The target is the E9imm peptide: MVDAAGVGRSEAVVLVQRIMDADYAAGSEADGWLDTLEGTLGCPSGYLSDLIFWPADGELSADEVVEKALAYRPVAL

The starting binder is a 115-residue nanobody: QVQLVESGGGLVQAGGSLRLSCAASGFSGNINLMAWYRQAPGKEREWVAAITLVGNEEKYADSVKGRFTISRDNAKNTVYLQMNSLKPEDTAVYYCYVKSRGDYWGQGTQVTVSA

Predicted starting complex, target first:
């Protein structure tokens, strides 16, 4: 599913993989990708970086990171 | 080509301080994360602290929070671990770890905290 205002699921997986591989020009570029992904996937600031660098259940694939981010449930209030 | 040069280990009394350094060289790309791990005799290697380039996050194991501080000099690709209020249970070989396109480990530096 692709949102014209943001990135689609497959594009999100590619960006996450690039972050994991340190495939960016500068840290500020990757920070911008995280901001975009968090907005598109609907998860809070820092959630993706925790999944990428600090996974509780062991290393995740880029696809698993995106899937967990999409499963995030915000507080109803 | 890739080198991780660790320094700063040694013998110190309980309550004392040490500062570990790890200089990373030979990397052609970005260094995503730099970290410290440690391994005590007869125990599994455990994570101590890490610092990321992306997001500029610092995280610590519960056992060292408030006593250890990780910092990074990005211009020199060097990570530091300031260890304060050292305890005998901090005695271990401390390993520098770097994540870039791959995983890289230093040779380790011995830290010994005497009672």
């Amino acid at each position: 599913m692709v949102d014209a205002a943001g990135v689609g699921r497959s594009e999100a997986v590619v960006l996450v993989q690039r972050i994991m591989d340190a495939d960016y020009a500068a840290g500020s570029e990757a920070d911008g990708w995280l901001d975009t992904l968090e907005g598109t996937l609907g998860c809070p600031s820092g959630y993706l970086s925790d999944l990428i660098f600090w996974p509780a259940d062991g290393e995740l694939s880029a696809d698993e990171v995106v899937e967990k981010a999409l499963a995030y449930r915000p507080v109803a209030l | 080509q890739v080198q991780l040069v660790e320094s700063g280990g040694g013998l110190v009394q309980a309550g004392g301080s040490l500062r570990l350094s790890c200089a990373a060289s030979g990397f052609s790309g970005n260094i995503n994360l730099m970290a410290w791990y440690r391994q005590a005799p007869g125990k599994e290697r455990e994570w101590v602290a890490a610092i990321t380039l992306v997001g500029n996050e610092e995280k610590y194991a519960d056992s060292v929070k408030g006593r250890f501080t990780i910092s990074r000099d990005n211009a020199k690709n060097t990570v530091y671990l300031q260890m304060n209020s050292l305890k005998p249970e901090d005695t271990a070989v401390y390993y520098c770890y770097v994540k870039s396109r791959g995983d890289y480990w230093g040779q380790g530096t011995q830290v010994t905290v005497s009672a």

The site of interest includes the target's helical residues Ile19 to Asp21, Gly27, Ala30, Asp31, Leu34, Ser49, Asp50 and Phe53, and its loop residues Ala22, Tyr24, Ala25, Trp54 and Glu59. The substitutions lie in the nanobody's three binding loops, CDR1 to CDR3, and numbering is sequential along each chain, not by an antibody scheme. Every structure and effect on binding described here is computed, not measured.

## Design 1: N30R, L33A, A50P

Binder Asn30 and Leu33 lie in CDR1, and Ala50 in CDR2. The starting design has no reliable pose, so their contacts are unknown. For the N30R, L33A, A50P variant, predicted binding is worse. Its pose is also uncertain, so contacts cannot explain the loss.

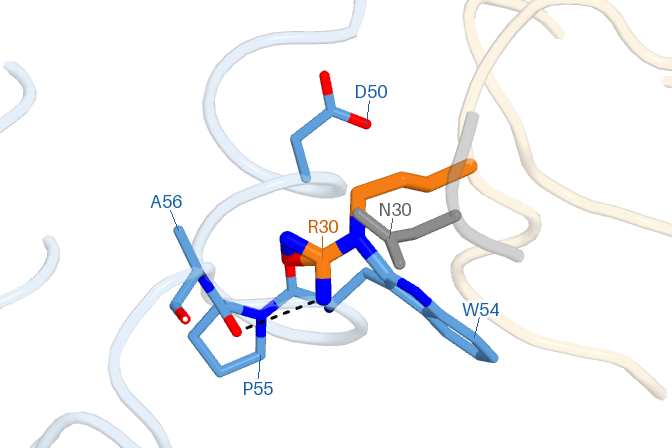
N30R by target Asp50, Trp54, Pro55 and Ala56, with the old binder overlaid on the new pose (old side chain gray, new orange, target blue). Each close-up shows one of several predicted models, with close polar atoms joined by dashes; the discussion ignores those that don't recur across predictions.

## Design 2: N30K

N30K alone puts a long, positive side chain in place of binder Asn30, whose partners are undefined. Predicted binding goes down. With the pose still unsettled, the cause is unclear.

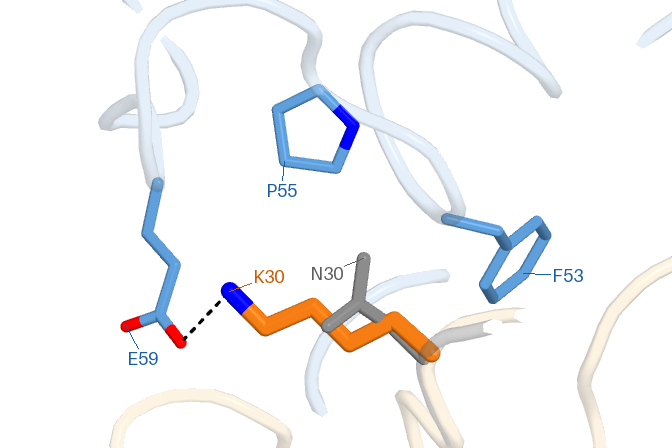
N30K by target Phe53, Pro55 and Glu59, with the old binder overlaid on the new pose.

## Design 3: N32Q, L33F, L53Y

These substitutions enlarge binder Asn32 and Leu33 in CDR1 and Leu53 in CDR2, none with known contacts. Once they are made, the binder is expected to grip more loosely than the starting design. The added bulk brings no dependable pose.

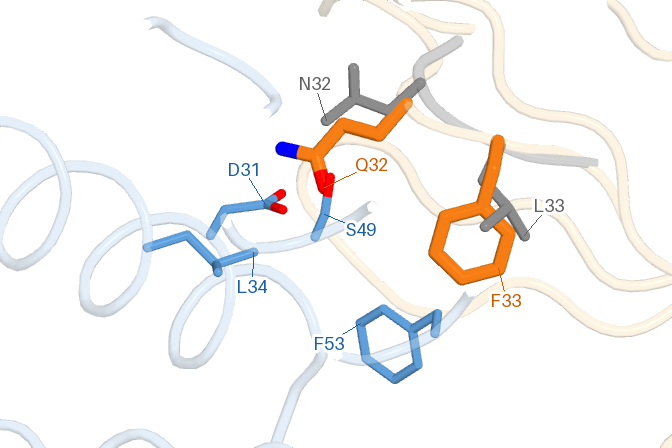
N32Q and L33F by target Asp31, Leu34, Ser49 and Phe53, with the old binder overlaid on the new pose.

## Design 4: G29T

G29T gives a branched side chain to binder Gly29, a flexible CDR1 residue with no assigned partner. For this variant, the modelled interface binds about the same. The pose remains unresolved, and the substitution is not kept.

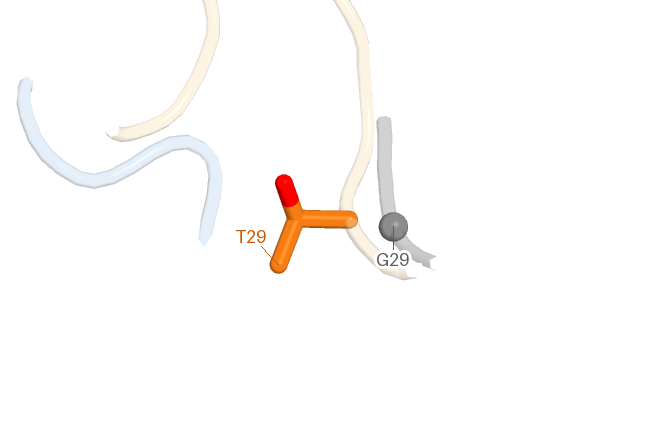
G29T, with no target residue near enough to draw.

## Design 5: N30R, N32T, R101P

Binder Asn30 and Asn32 lose their amides, and Arg101 in CDR3 becomes a rigid proline; none has established contacts. Computed binding goes down, with no trustworthy pose to show why.

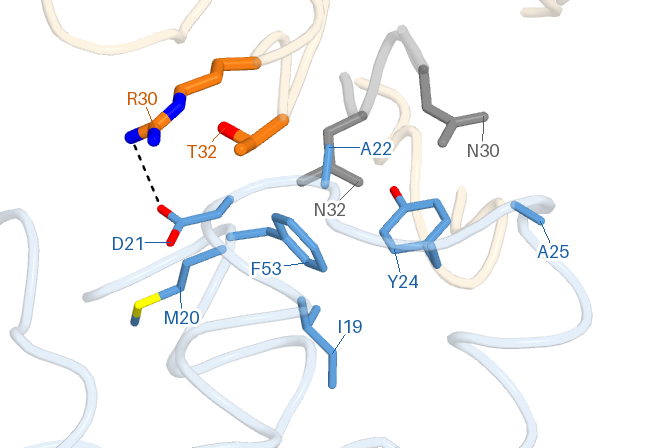
N32T and N30R by target Ile19 to Ala22, Tyr24, Ala25 and Phe53.

## Design 6: L53V, K59P, K99H

Binder Leu53 is shortened, and Lys59 in CDR2 and Lys99 in CDR3 are replaced; their partners are unknown. With these made, the predicted grip is looser than that of the starting design. Two positive charges are largely gone, but without a firm pose their role cannot be judged.

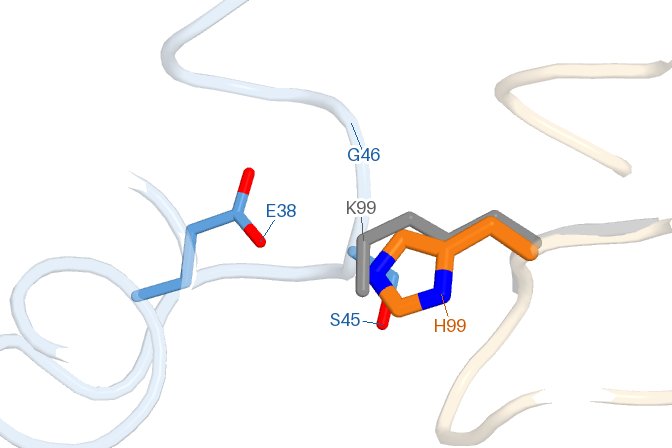
K99H by target Glu38, Ser45 and Gly46, with the old binder overlaid on the new pose.

## Design 7: N32A, E57L, K59F

Hydrophobic residues replace binder Asn32 and the CDR2 charges Glu57 and Lys59, all without defined contacts. For this variant, the interface is predicted to bind worse. Its placement is again uncertain, and the starting sequence remains the best design so far.

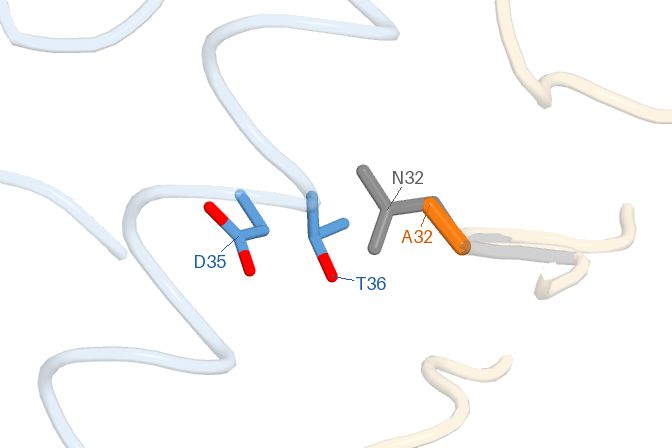
N32A by target Asp35 and Thr36, with the old binder overlaid on the new pose.

## Design 8: K59R, R101K, D103E

Binder Lys59 in CDR2 and Arg101 and Asp103 in CDR3, whose contacts are unknown, each change shape but keep their charge. Predicted binding goes up, and all three substitutions carry forward.

A credible pose now appears. Binder Arg59 forms a salt bridge with target Asp50 and lies against target Trp54. Binder Lys101 touches target Asp21, while binder Glu103 sits near the like charge of target Glu59. Arginine's flat, charged tip suits an acid beside an aromatic ring, but the gain belongs to the three substitutions together.

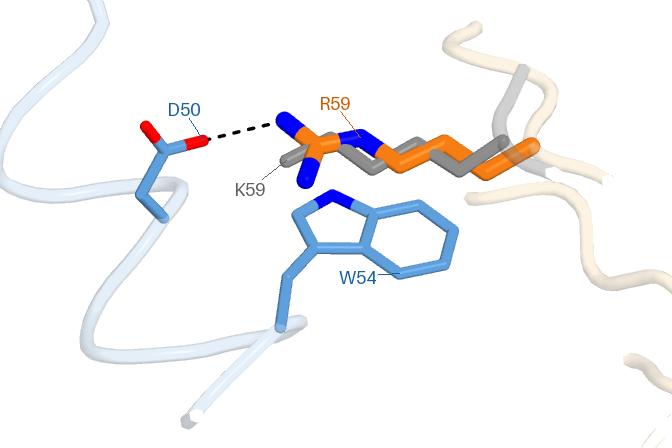
K59R by target Asp50 and Trp54.

## Design 9: R59Y

R59Y replaces the binder arginine that pairs with target Asp50 and rests on target Trp54. Once it is made, the binder is expected to grip far more loosely than the best design so far, and the pose becomes unreliable. Tyrosine can pack against a ring but cannot form the salt bridge, which suggests that the charge pair helps anchor the binder. Arg59 stays.

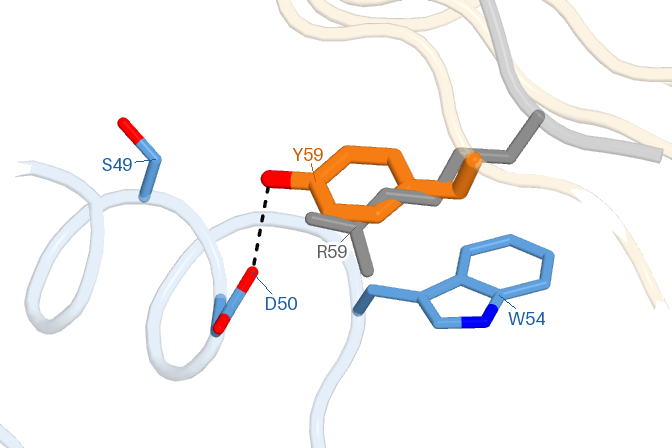
R59Y by target Ser49, Asp50 and Trp54.

## Design 10: G55T

Binder Gly55 in CDR2 makes a backbone hydrogen bond to target Asp31. For the G55T variant, the modelled interface binds better, and threonine is kept.

That bond is lost, and Thr55 only grazes target Asp31, Leu34 and Ser49. Elsewhere, binder Asn30 gains packing and a hydrogen bond to the backbone at target Ala22, and binder Leu33 meets target Trp54. Binder Asn32 and Leu53 stop packing against target Tyr24. The benefit probably comes from the loops resettling rather than from threonine's own contacts.

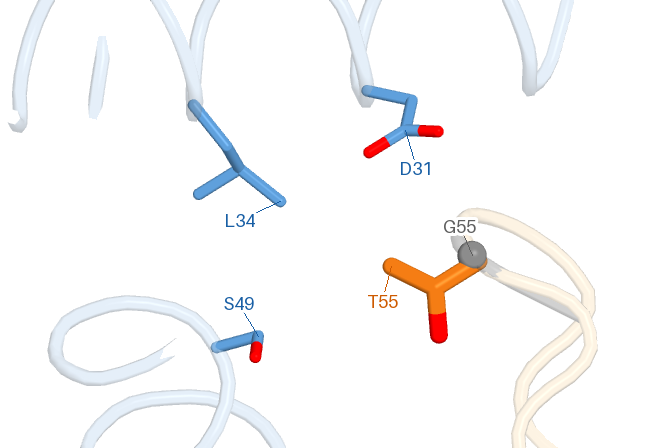
G55T by target Asp31, Leu34 and Ser49.

## Design 11: N32L, L33M, A50S

Binder Asn32 hydrogen-bonds to target Tyr24 and the backbone of target Ile19 and Met20, and touches target Ala22 and Phe53. Binder Leu33 and Ala50 rest on target Trp54. With N32L, L33M and A50S, computed binding falls sharply.

Leu32 packs against target Met20, Tyr24 and Phe53 but makes none of those hydrogen bonds. Met33 and Ser50 still touch target Trp54, and Met33 also reaches target Phe53. The lost bonds are the likeliest cause, though no substitution is tested alone.

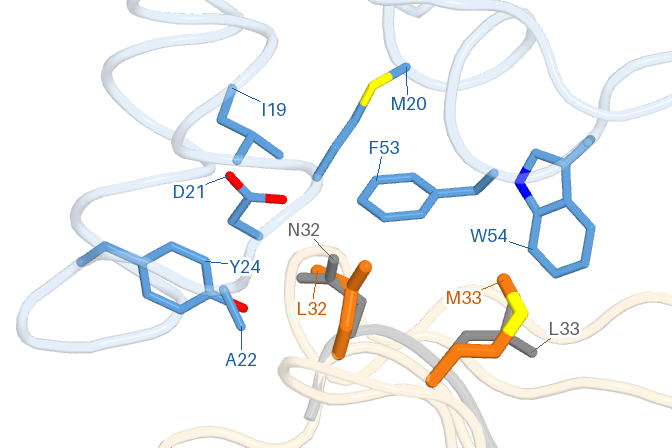
N32L and L33M by target Ile19 to Ala22, Tyr24, Phe53 and Trp54.

## Design 12: N30Y, N32I, K101R

Binder Asn30 packs against target Ala22 and Tyr24 and hydrogen-bonds to their backbone. Binder Asn32 makes the bonds just described, and Lys101 touches target Asp21. Once N30Y, N32I and K101R are made, the predicted grip is far looser than that of the best design so far. No dependable pose survives. Losing both small amides, which suit exposed backbone, is a plausible reason, although K101R may contribute.

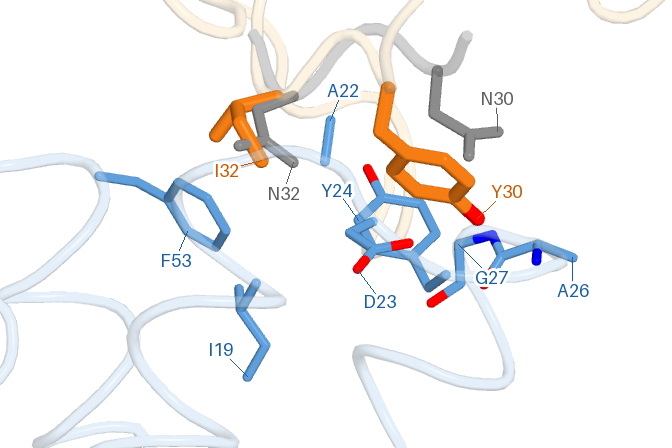
N32I and N30Y by target Ile19, Ala22 to Tyr24, Ala26, Gly27 and Phe53, with the variant overlaid on the earlier pose.

## Design 13: G29T

G29T returns in a new background, where binder Gly29 has no steady target contact. For this variant, predicted binding is better, and the substitution is kept. Thr29 only brushes target Asp21 and Ala22, so it may act by steadying the loop beside binder Asn30. The same substitution was neutral in design 4, so its effect depends on the surrounding sequence.

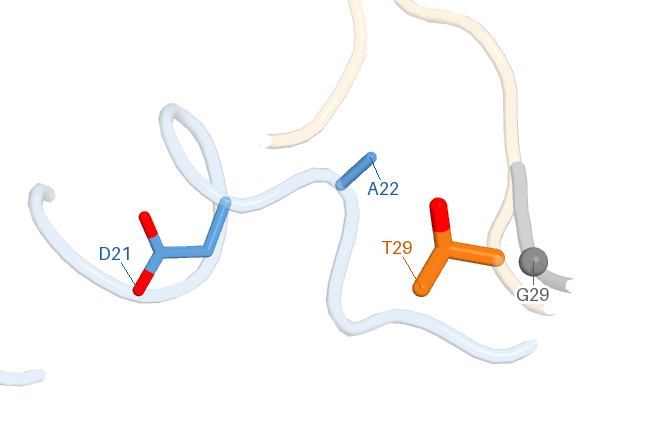
G29T by target Asp21 and Ala22.

## Design 14: L33Q, T52N, L53F

Binder Leu33 rests on target Trp54, binder Thr52 in CDR2 on target Phe53 and Trp54, and binder Leu53 skims target Gly27. With L33Q, T52N and L53F, modelled binding goes up, and all three carry forward.

Gln33 still meets target Trp54, Asn52 packs only against target Phe53, and the binder's new Phe53 still just skims target Gly27. These contacts do not explain the gain.

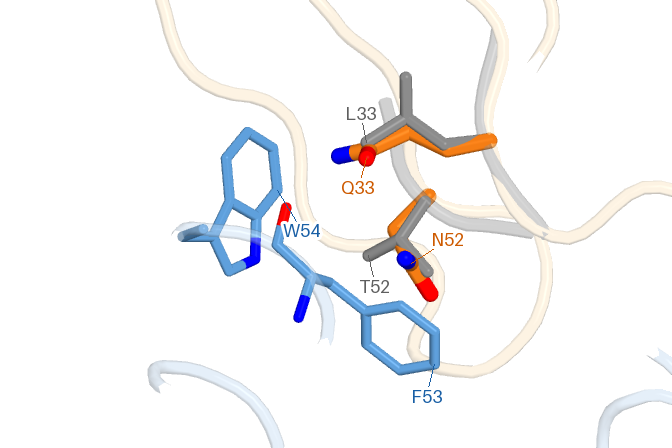
T52N and L33Q by target Phe53 and Trp54.

## Design 15: A50V, V54T, K99Y

Binder Ala50 touches target Trp54, and binder Val54 in CDR2 nestles among target Tyr24, Ala30, Asp31 and Phe53. Binder Lys99 forms a salt bridge with target Glu59. Once A50V, V54T and K99Y are made, the binder is expected to grip far more loosely than the best design so far, and its pose is uncertain. Crowding at position 50, a hydroxyl in a largely hydrophobic niche and the lost charge could each be responsible.

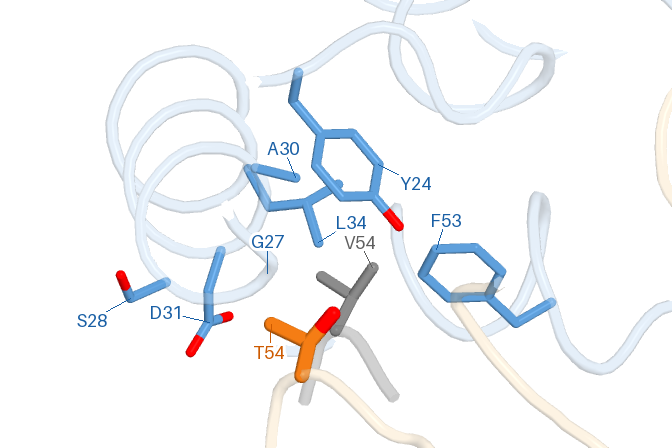
V54T by target Tyr24, Gly27, Ser28, Ala30, Asp31, Leu34 and Phe53, with the variant overlaid on the earlier pose.

## Design 16: N52G, T55N, E57D

Binder Asn52 packs against target Phe53, and Thr55 grazes target Asp31, Leu34, Ser49 and Phe53. Binder Glu57, though near the like charge of target Asp50, touches and hydrogen-bonds to target Trp54. For the N52G, T55N, E57D variant, predicted binding is far worse.

Gly52 only brushes target Trp54, and Asn55 only target Asp31 and Ser49. The shorter Asp57 keeps the packing and nearby like charge but loses the hydrogen bond. Binder Gln33 gains a bond to the backbone of target Phe53, which apparently cannot offset the thinner contact with both rings.

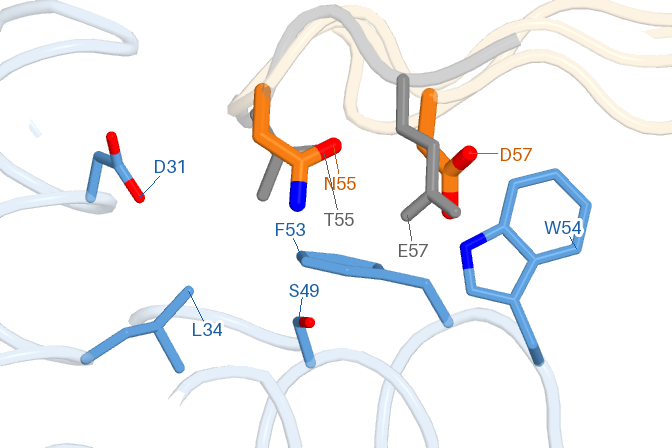
E57D and T55N by target Asp31, Leu34, Ser49, Phe53 and Trp54.

## What the target wants

The best overall is design 14, carrying G29T, L33Q, T52N, L53F, G55T, K59R, R101K and D103E. It has a confidently modelled interface and is predicted to bind far better than the start.

Its sequence is: QVQLVESGGGLVQAGGSLRLSCAASGFSTNINQMAWYRQAPGKEREWVAAINFVTNEERYADSVKGRFTISRDNAKNTVYLQMNSLKPEDTAVYYCYVKSKGEYWGQGTQVTVSA

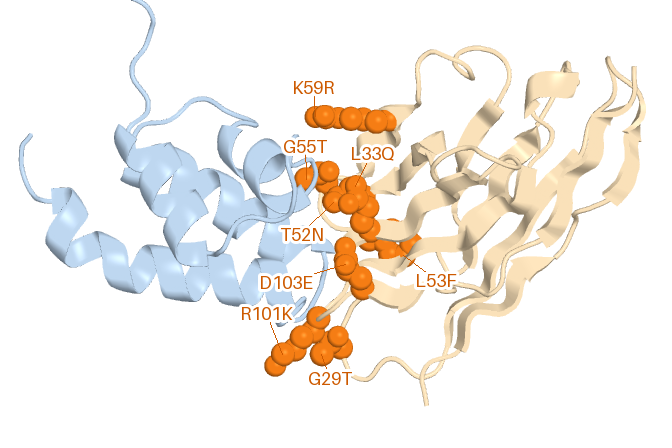
The final complex, target pale blue and binder pale orange, with side chains changed from the start as orange spheres.

The predictions favor small amides at binder positions 30 and 32, hydrogen-bonding to the target backbone between Ile19 and Tyr24. They favor close packing around target Phe53 and Trp54, supplied by binder Gln33, a small Ala50, Asn52, a hydrophobic Val54 and a Glu57 long enough to hydrogen-bond. Positive side chains meet the target's acids: binder Arg59 pairs with target Asp50, and binder Lys99 with target Glu59. At the margins, threonine is favored over glycine at binder positions 29 and 55.

The predictions argue against replacing Arg59 with tyrosine, making the CDR1 asparagines hydrophobic, or trimming the side chains that meet the target's rings. Of these warnings, only the first rests on a single substitution; the others are inferred from combined changes.